The starting design is a 120-residue nanobody (VHH) modelled against a histone-like protein, where it lies across a helix and the neighbouring strands.

Target sequence: MARKLMQRNVTSTKVEFSEVIVQDGAPTIVPCEPVVLTGKLSEEKALSAIKRKNPDKNVVVTNVSHETALYTMPVDKFIELADKSTQA

Starting nanobody: EVQLVESGGGVVQPGGSLRLSCAASGFSIIPYLLSWVRQAPGKGPEWVSSIIQADGISYYADSVKGRFTISRDNSKNTLYLQMNSLRPEDTALYYCARETIPEPPGRMKSSQGTLVTVSS

Structure prediction before any mutation:
């Protein structure tokens, strides 16, 4: 008998963002390393998250994209991984 | 679809005023750096003003400081440029833009711009 399987959608949010640097009264933007956040975040929430991670920088969003992946795994394996803190 | 649509241009005498509007659709203006850029006939694009909406910080080219004011209405997702004390050298096609570093004129967002003519 085949093991019982489950499927779960996992969505992440990739945020491309930049630091604003002012030179002679004019702003320029310098790209920062993109971050990937858990969940499907709106552009406003993505900005809030990036500002929390970069409190010393003046940052703006330059792009937000989402990726949803469907994972299929045995139920007992999924429960084992979900019950433990991600150790590895 | 991401769009920026400019309006409010026209013909005005020197010393007059105009208010330009830039309505954004397909994205929120709040997280981005937004700019006004102008291009006079036969010349290259010139940066005019920028706003970081989230921080409430505005920037101006020296040529327009004290005469132009950038602002926004977040409930209408719209950027504005109030132009006072207009001069003939302000004559140009005005665009709004969502900034990317490699494209200072902000070409990804405007299909037409709005024309401002200042003449006696």
């Amino acid at each position: 008998m085949a093991r019982k399987l489950m499927q779960r959608n996992v969505t992440s949010t990739k945020v491309e963002f930049s630091e604003v640097i002012v030179q002679d009264g004019a702003p320029t933007i310098v790209p920062c390393e993109p971050v990937v956040l858990t969940g499907k975040l709106s552009e406003e929430k993505a900005l809030s998250a990036i500002k929390r991670k970069n409190p010393d920088k003046n940052v703006v969003v330059t792009n937000v994209s989402h990726e949803t992946a469907l994972y299929t795994m045995p139920v007992d394996k999924f429960i084992e991984l979900a019950d433990k803190s991600t150790q590895a | 679809e991401v769009q920026l649509v400019e309006s409010g241009g026209g013909v005005v005498q020197p010393g007059g005023s105009l208010r330009l509007s830039c309505a954004a659709s397909g994205f929120s203006i709040i997280p981005y750096l937004l700019s006004w850029v102008r291009q006079a006939p036969g010349k290259g694009p010139e940066w005019v003003s920028s706003i970081i909406q989230a921080d409430g910080i505005s920037y101006y080219a020296d040529s327009v400081k004290g005469r132009f004011t950038i602002s926004r209405d977040n409930s209408k997702n719209t950027l504005y440029l109030q132009m006072n004390s207009l001069r003939p050298e302000d004559t140009a096609l005005y665009y709004c833009a969502r900034e990317t570093i490699p494209e200072p004129p902000g070409r990804m967002k405007s299909s037409q711009g709005t024309l401002v003519t200042v003449s006696s």

Numbering is sequential along each chain, not by an antibody scheme, and residues belong to the nanobody unless marked as the target's. All structures and outcomes here are computed, and none rests on a measurement.

At the helix, Ser28 hydrogen-bonds to target Glu43 and Glu44, Ile30 rests on target Glu44, and Asp55 forms a salt bridge with target Lys51. Pro31 sits against target Glu43, Leu47 and Val61, sharing a backbone hydrogen bond with the last. Tyr32 hydrogen-bonds to target Glu43 and lies against target Val61 and Thr62. Trp47, Ile52, Tyr59 and Ile101 cover a largely nonpolar surface on the strands. Each candidate is compared with the parent sequence, the best design up to that point.

The first candidate combines Pro31Met and Ile101Pro, and computed binding goes down. No reliable pose is obtained, so the new contacts are unknown. Methionine may be too long for the space between helix and strand, or proline may distort the loop that meets target Ile29 and Pro31.

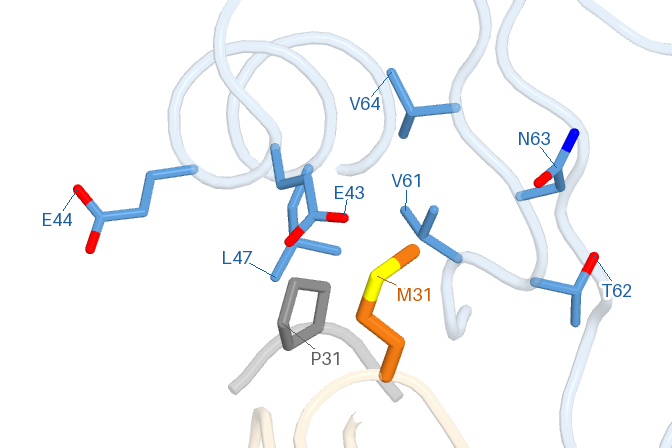
Pro31Met near target Glu43, Leu47 and Val61, with the old side chain gray, the new one orange and target residues blue. These views use one predicted model apiece and draw its polar contacts as dashes; the text follows the consensus of the predictions, so the two can differ.

With Ser28Tyr and Pro31Phe, the nanobody comes out far behind in the prediction and cannot be placed with confidence. Both original residues are small and sit close to target Glu43, so aromatic rings plausibly crowd the helix, although their separate effects are unknown.

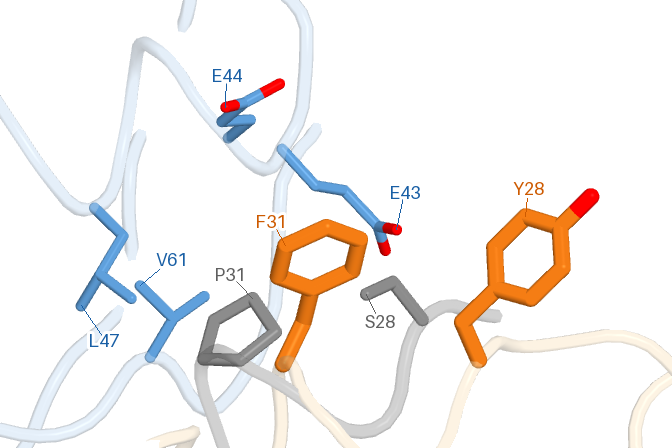
Ser28Tyr and Pro31Phe with target Glu43, Glu44, Leu47 and Val61.

Pro31Ala alone is expected to give a stronger binder and is carried forward. Alanine gives up the contact with target Leu47 but retains those with target Glu43 and Val61, including the backbone hydrogen bond. A methyl group may fit this junction more easily than the proline ring.

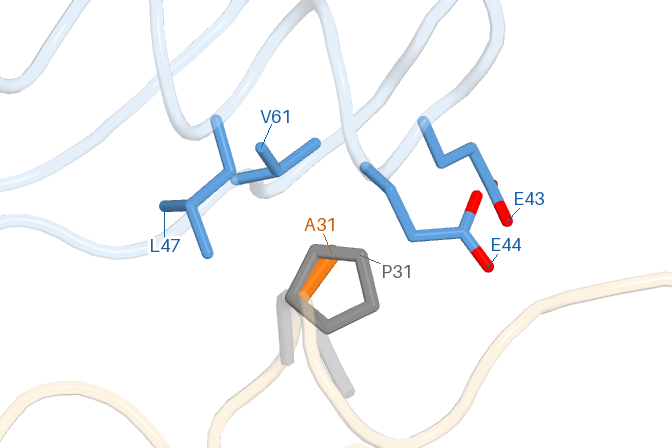
Pro31Ala among target Glu43, Glu44, Leu47 and Val61.

Leu34Met and Met108Asp together raise computed binding, and both enter the parent sequence. Neither position touches the target consistently before or after, and Ser50 loses its packing against target Pro27. The contacts do not explain the gain.

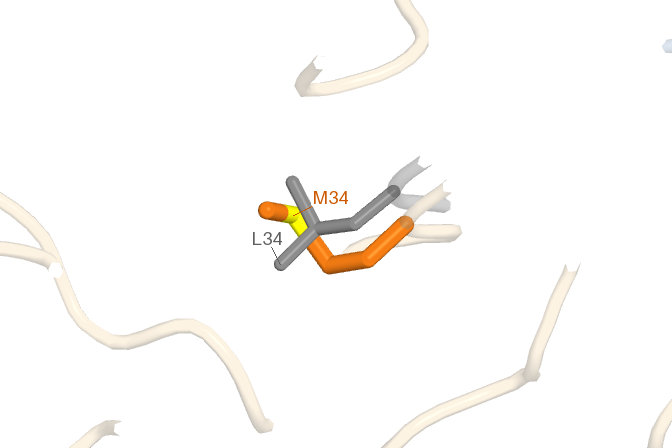
Leu34Met, with no target residue near enough to be drawn.

The Ile101Thr candidate comes out ahead in the prediction and becomes the parent sequence. Isoleucine lies against target Pro31 and Thr62, whereas threonine only grazes target Ile29. Elsewhere, Ser28 regains a hydrogen bond to target Glu44. With less packing at the replaced position, the benefit may come from an adjustment in how the nanobody sits.

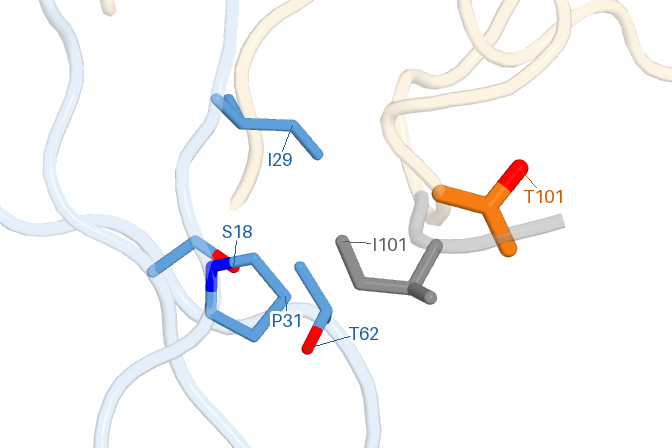
Ile101Thr beside target Ile29, Pro31 and Thr62.

When Ala31Leu is paired with Leu33Arg, computed binding goes down sharply. In the parent sequence, Ala31 holds the backbone bond to target Val61 and Leu33 touches target Val60, but the candidate has no dependable pose. Crowding at position 31 and a charge against a nonpolar surface are both plausible causes.

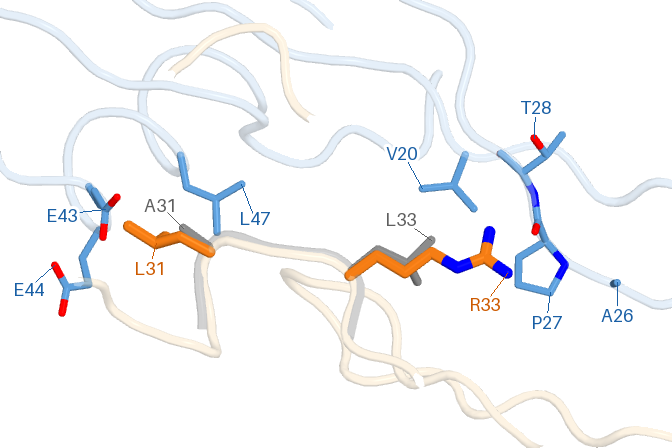
Ala31Leu and Leu33Arg laid onto the earlier design's pose, near target Val20, Pro27, Glu43 and Leu47.

Phe27Asp leaves computed binding about level and is not kept. A ring that only brushes target Glu43 gives way to a negative charge near that acid, and Ser28 loses both hydrogen bonds to the helix. New contacts of Ala31 with target Leu47 and Ile52 with target Asn58 may compensate.

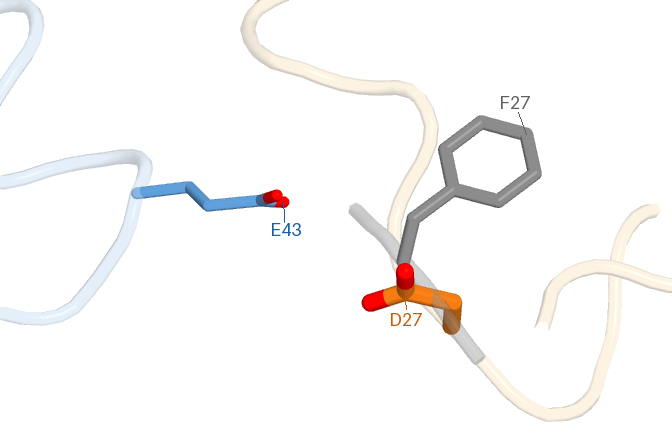
Phe27Asp next to target Glu43.

Asp55Leu ties with the parent sequence in the prediction, so aspartate stays. The salt bridge to target Lys51 is exchanged for packing against target Asn58, which suggests that the charge pair is dispensable.

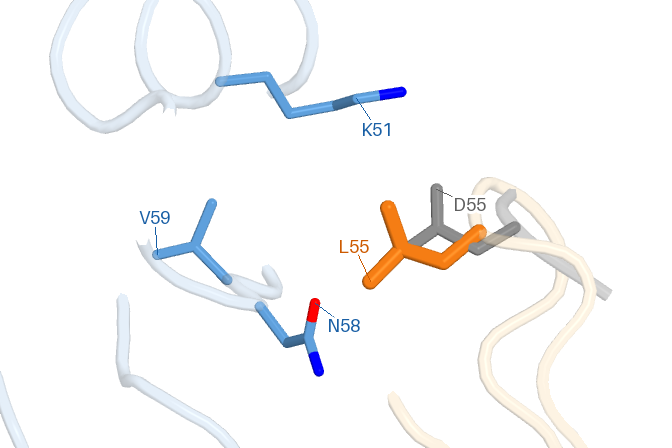
Asp55Leu with target Lys51, Asn58 and Val59.

A candidate carrying Ser28Arg and Gln53Ala is expected to be a stronger binder, and both replacements are retained. Arg28 keeps the backbone hydrogen bond to target Glu43 but lacks serine's bond to target Glu44, and the Asp55 salt bridge also disappears. Position 53 has no lasting target contact in either form. A positive charge near two glutamates could help, but no new salt bridge appears, and neither replacement can be credited alone.

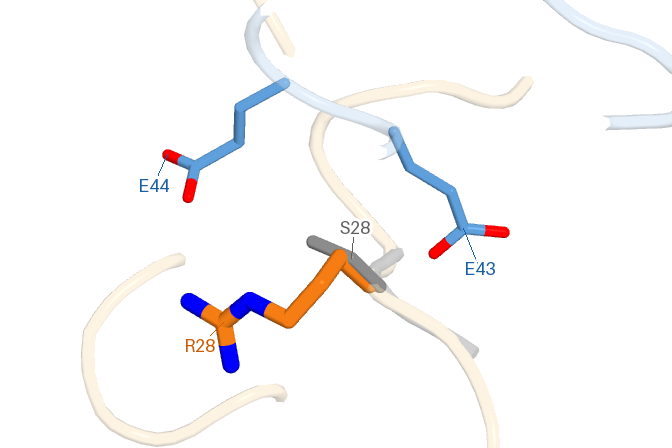
Ser28Arg beside target Glu43 and Glu44.

Ala31Val with Tyr59Phe comes out behind in the prediction. Valine keeps alanine's contacts and adds target Glu44 and Leu47, while phenylalanine covers target Val20, Val22 and Pro27 just as tyrosine does. The added contacts may reflect crowding, though a cost from losing the tyrosine hydroxyl cannot be excluded.

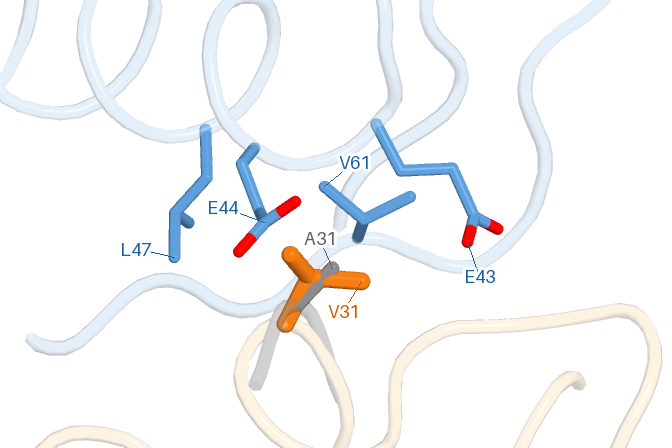
Ala31Val among target Glu43, Glu44, Leu47 and Val61.

Combining Ile30Leu with Ala31Val gives what is expected to be a weaker binder. Position 30 still rests on target Glu44, Val31 reaches target Leu47, and the Asp55 salt bridge returns. Valine is common to this candidate and the previous one, making its branched side chain the likelier cause.

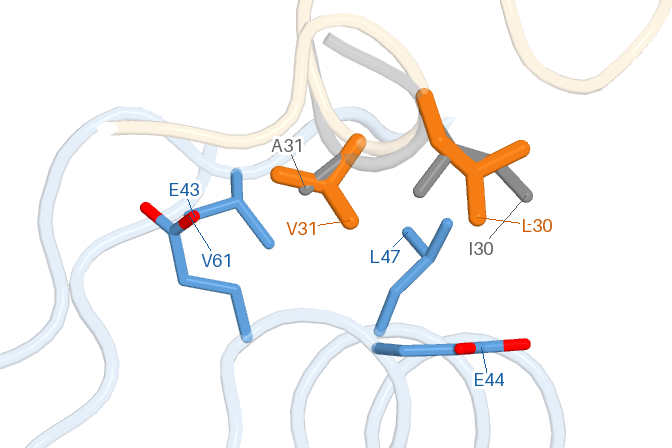
Ile30Leu and Ala31Val with target Glu43, Glu44, Leu47 and Val61.

Ser50Phe and Thr100Ile make no clear difference to computed binding and are set aside. Phe50 settles against target Pro27 and Ile100 against target Thr62, where the smaller polar residues make only glancing contact. The extra nonpolar packing brings no evident net benefit.

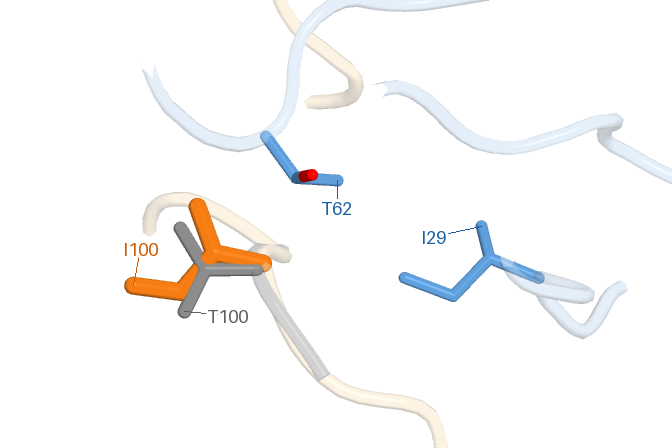
Thr100Ile near target Ile29 and Thr62.

For Ala31Ile with Tyr32Lys, computed binding goes down. Isoleucine adds contact with target Leu47. Lysine hydrogen-bonds to the backbone of target Val61 and Thr62, but lacks the ring's packing and the bond to target Glu43. Arg28, Leu33 and Pro102 also lose contacts, while Ile52 and Asp55 gain them. Added bulk, the missing ring or both may shift the interface.

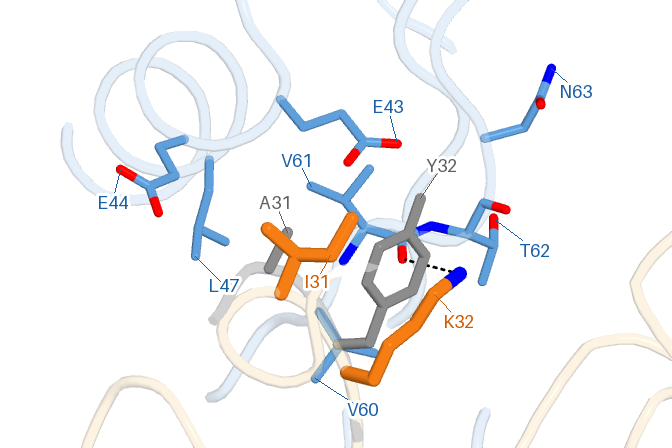
Ala31Ile and Tyr32Lys with target Glu43, Leu47, Val61 and Thr62.

The pairing of Ser50Phe and Pro102Val falls far behind in the prediction. Phe50 again meets target Pro27, while position 102 moves from target Pro31 to target Ile29, which Leu33 now also touches. Trp47 loses contact with target Ala26. Since Ser50Phe is tolerated alongside Thr100Ile, suspicion falls on removing a proline that may shape the loop, although the combination itself could be responsible.

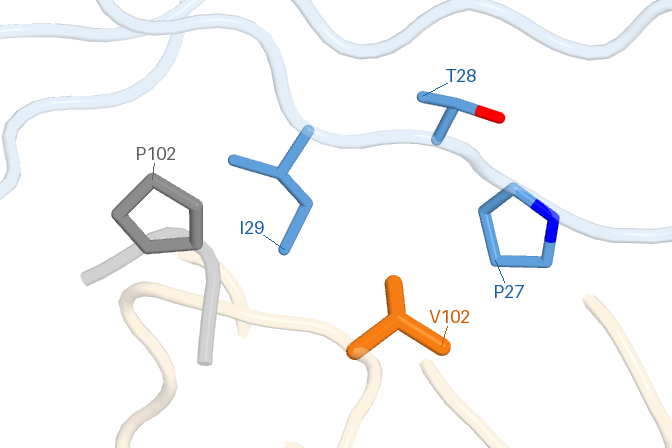
Pro102Val near target Pro27, Thr28 and Ile29, with the old binder laid onto the new pose.

With Ile30Asn and Asp55Trp, the candidate is expected to bind about as well as the parent sequence, which stands. Asparagine preserves the contact with target Glu44. Where aspartate only skims target Lys51, tryptophan spreads over target Leu47, Lys51 and Val59. Ile52 also reaches target Asn58 and Asn74 hydrogen-bonds to target Glu44, so the contacts alone do not explain the lack of gain.

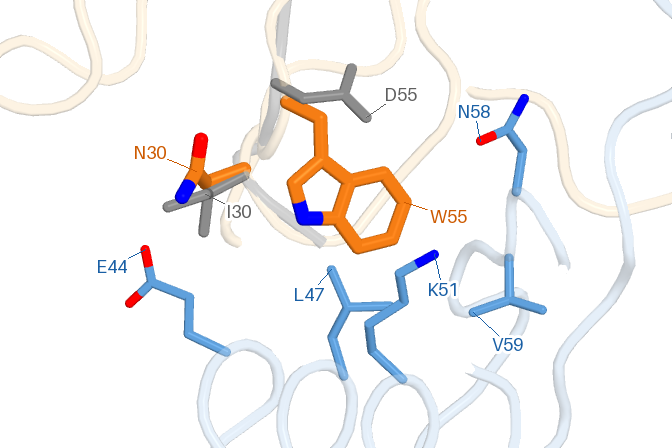
Ile30Asn and Asp55Trp with target Glu44, Leu47, Lys51 and Val59.

Asp55Gly plus Pro105Ser leaves computed binding essentially unchanged, and neither is adopted. Glycine drops the faint contact with target Lys51, position 105 has no steady contact either way, and Ile52 gains one with target Asn58. The side chain at position 55 again appears to matter little.

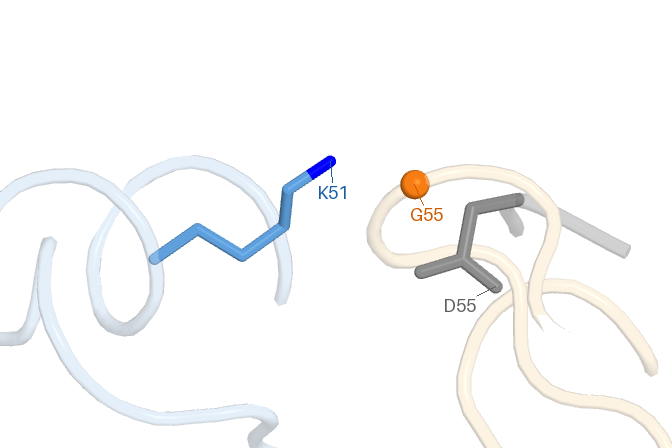
Asp55Gly near target Lys51.

Ala54Glu comes out about even in the prediction and is not carried forward. Alanine lightly touches target Leu47 and Lys51, whereas glutamate leans on that leucine without forming a salt bridge to the lysine. Leu33 adds a contact with target Pro27, with no apparent benefit.

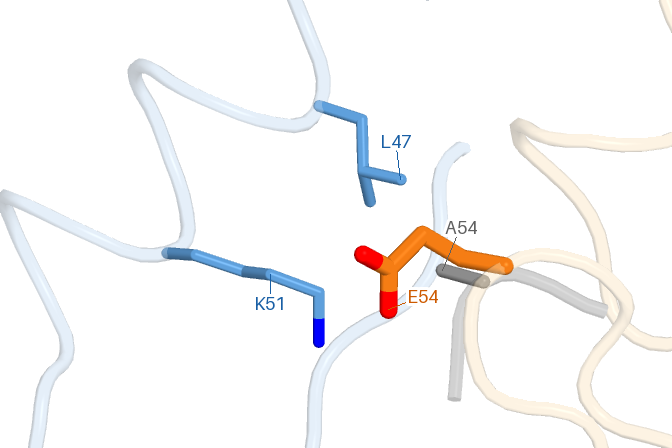
Ala54Glu beside target Leu47 and Lys51.

The best design overall carries Ser28Arg, Pro31Ala, Leu34Met, Gln53Ala, Ile101Thr and Met108Asp. It is expected to be a much stronger binder than the starting design, and its interface is modelled with confidence.

Final nanobody: EVQLVESGGGVVQPGGSLRLSCAASGFRIIAYLMSWVRQAPGKGPEWVSSIIAADGISYYADSVKGRFTISRDNSKNTLYLQMNSLRPEDTALYYCARETTPEPPGRDKSSQGTLVTVSS

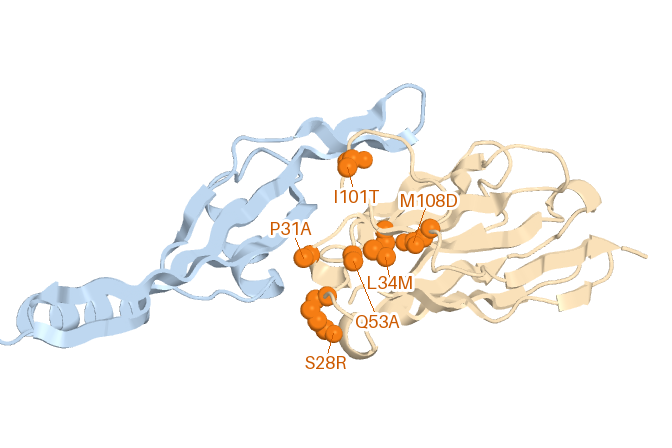
The final complex, with the target pale blue, the nanobody pale orange and side chains that differ from the start as orange spheres.

Against this target, the predictions favor a binder that fits closely where helix meets strand. Alanine is the preferred residue among those tried at position 31, whose backbone bonds to target Val61. Beside it, Tyr32 supplies an aromatic ring and a hydrogen bond to target Glu43, Arg28 makes a backbone bond to the same glutamate, and Ile30 rests on target Glu44. Nonpolar and aromatic side chains cover the strands: Leu33 and Ile52 on target Val20 and Val60, Trp47 on target Ala26 and Pro27, Tyr59 on target Val20, Val22 and Pro27, and Pro102 on target Pro31. Threonine is favored over isoleucine at position 101, while Met34 with Asp108 and Arg28 with Ala53 are supported only as pairs.

The predictions chiefly argue against anything larger than alanine at position 31. More tentatively, since each comes from a single paired candidate, they argue against tyrosine at 28, a positive charge at 32 or 33, and removing Pro102. The replacements tried at positions 27, 54, 55 and 100 appear tolerated, but added contacts there do not by themselves raise computed binding.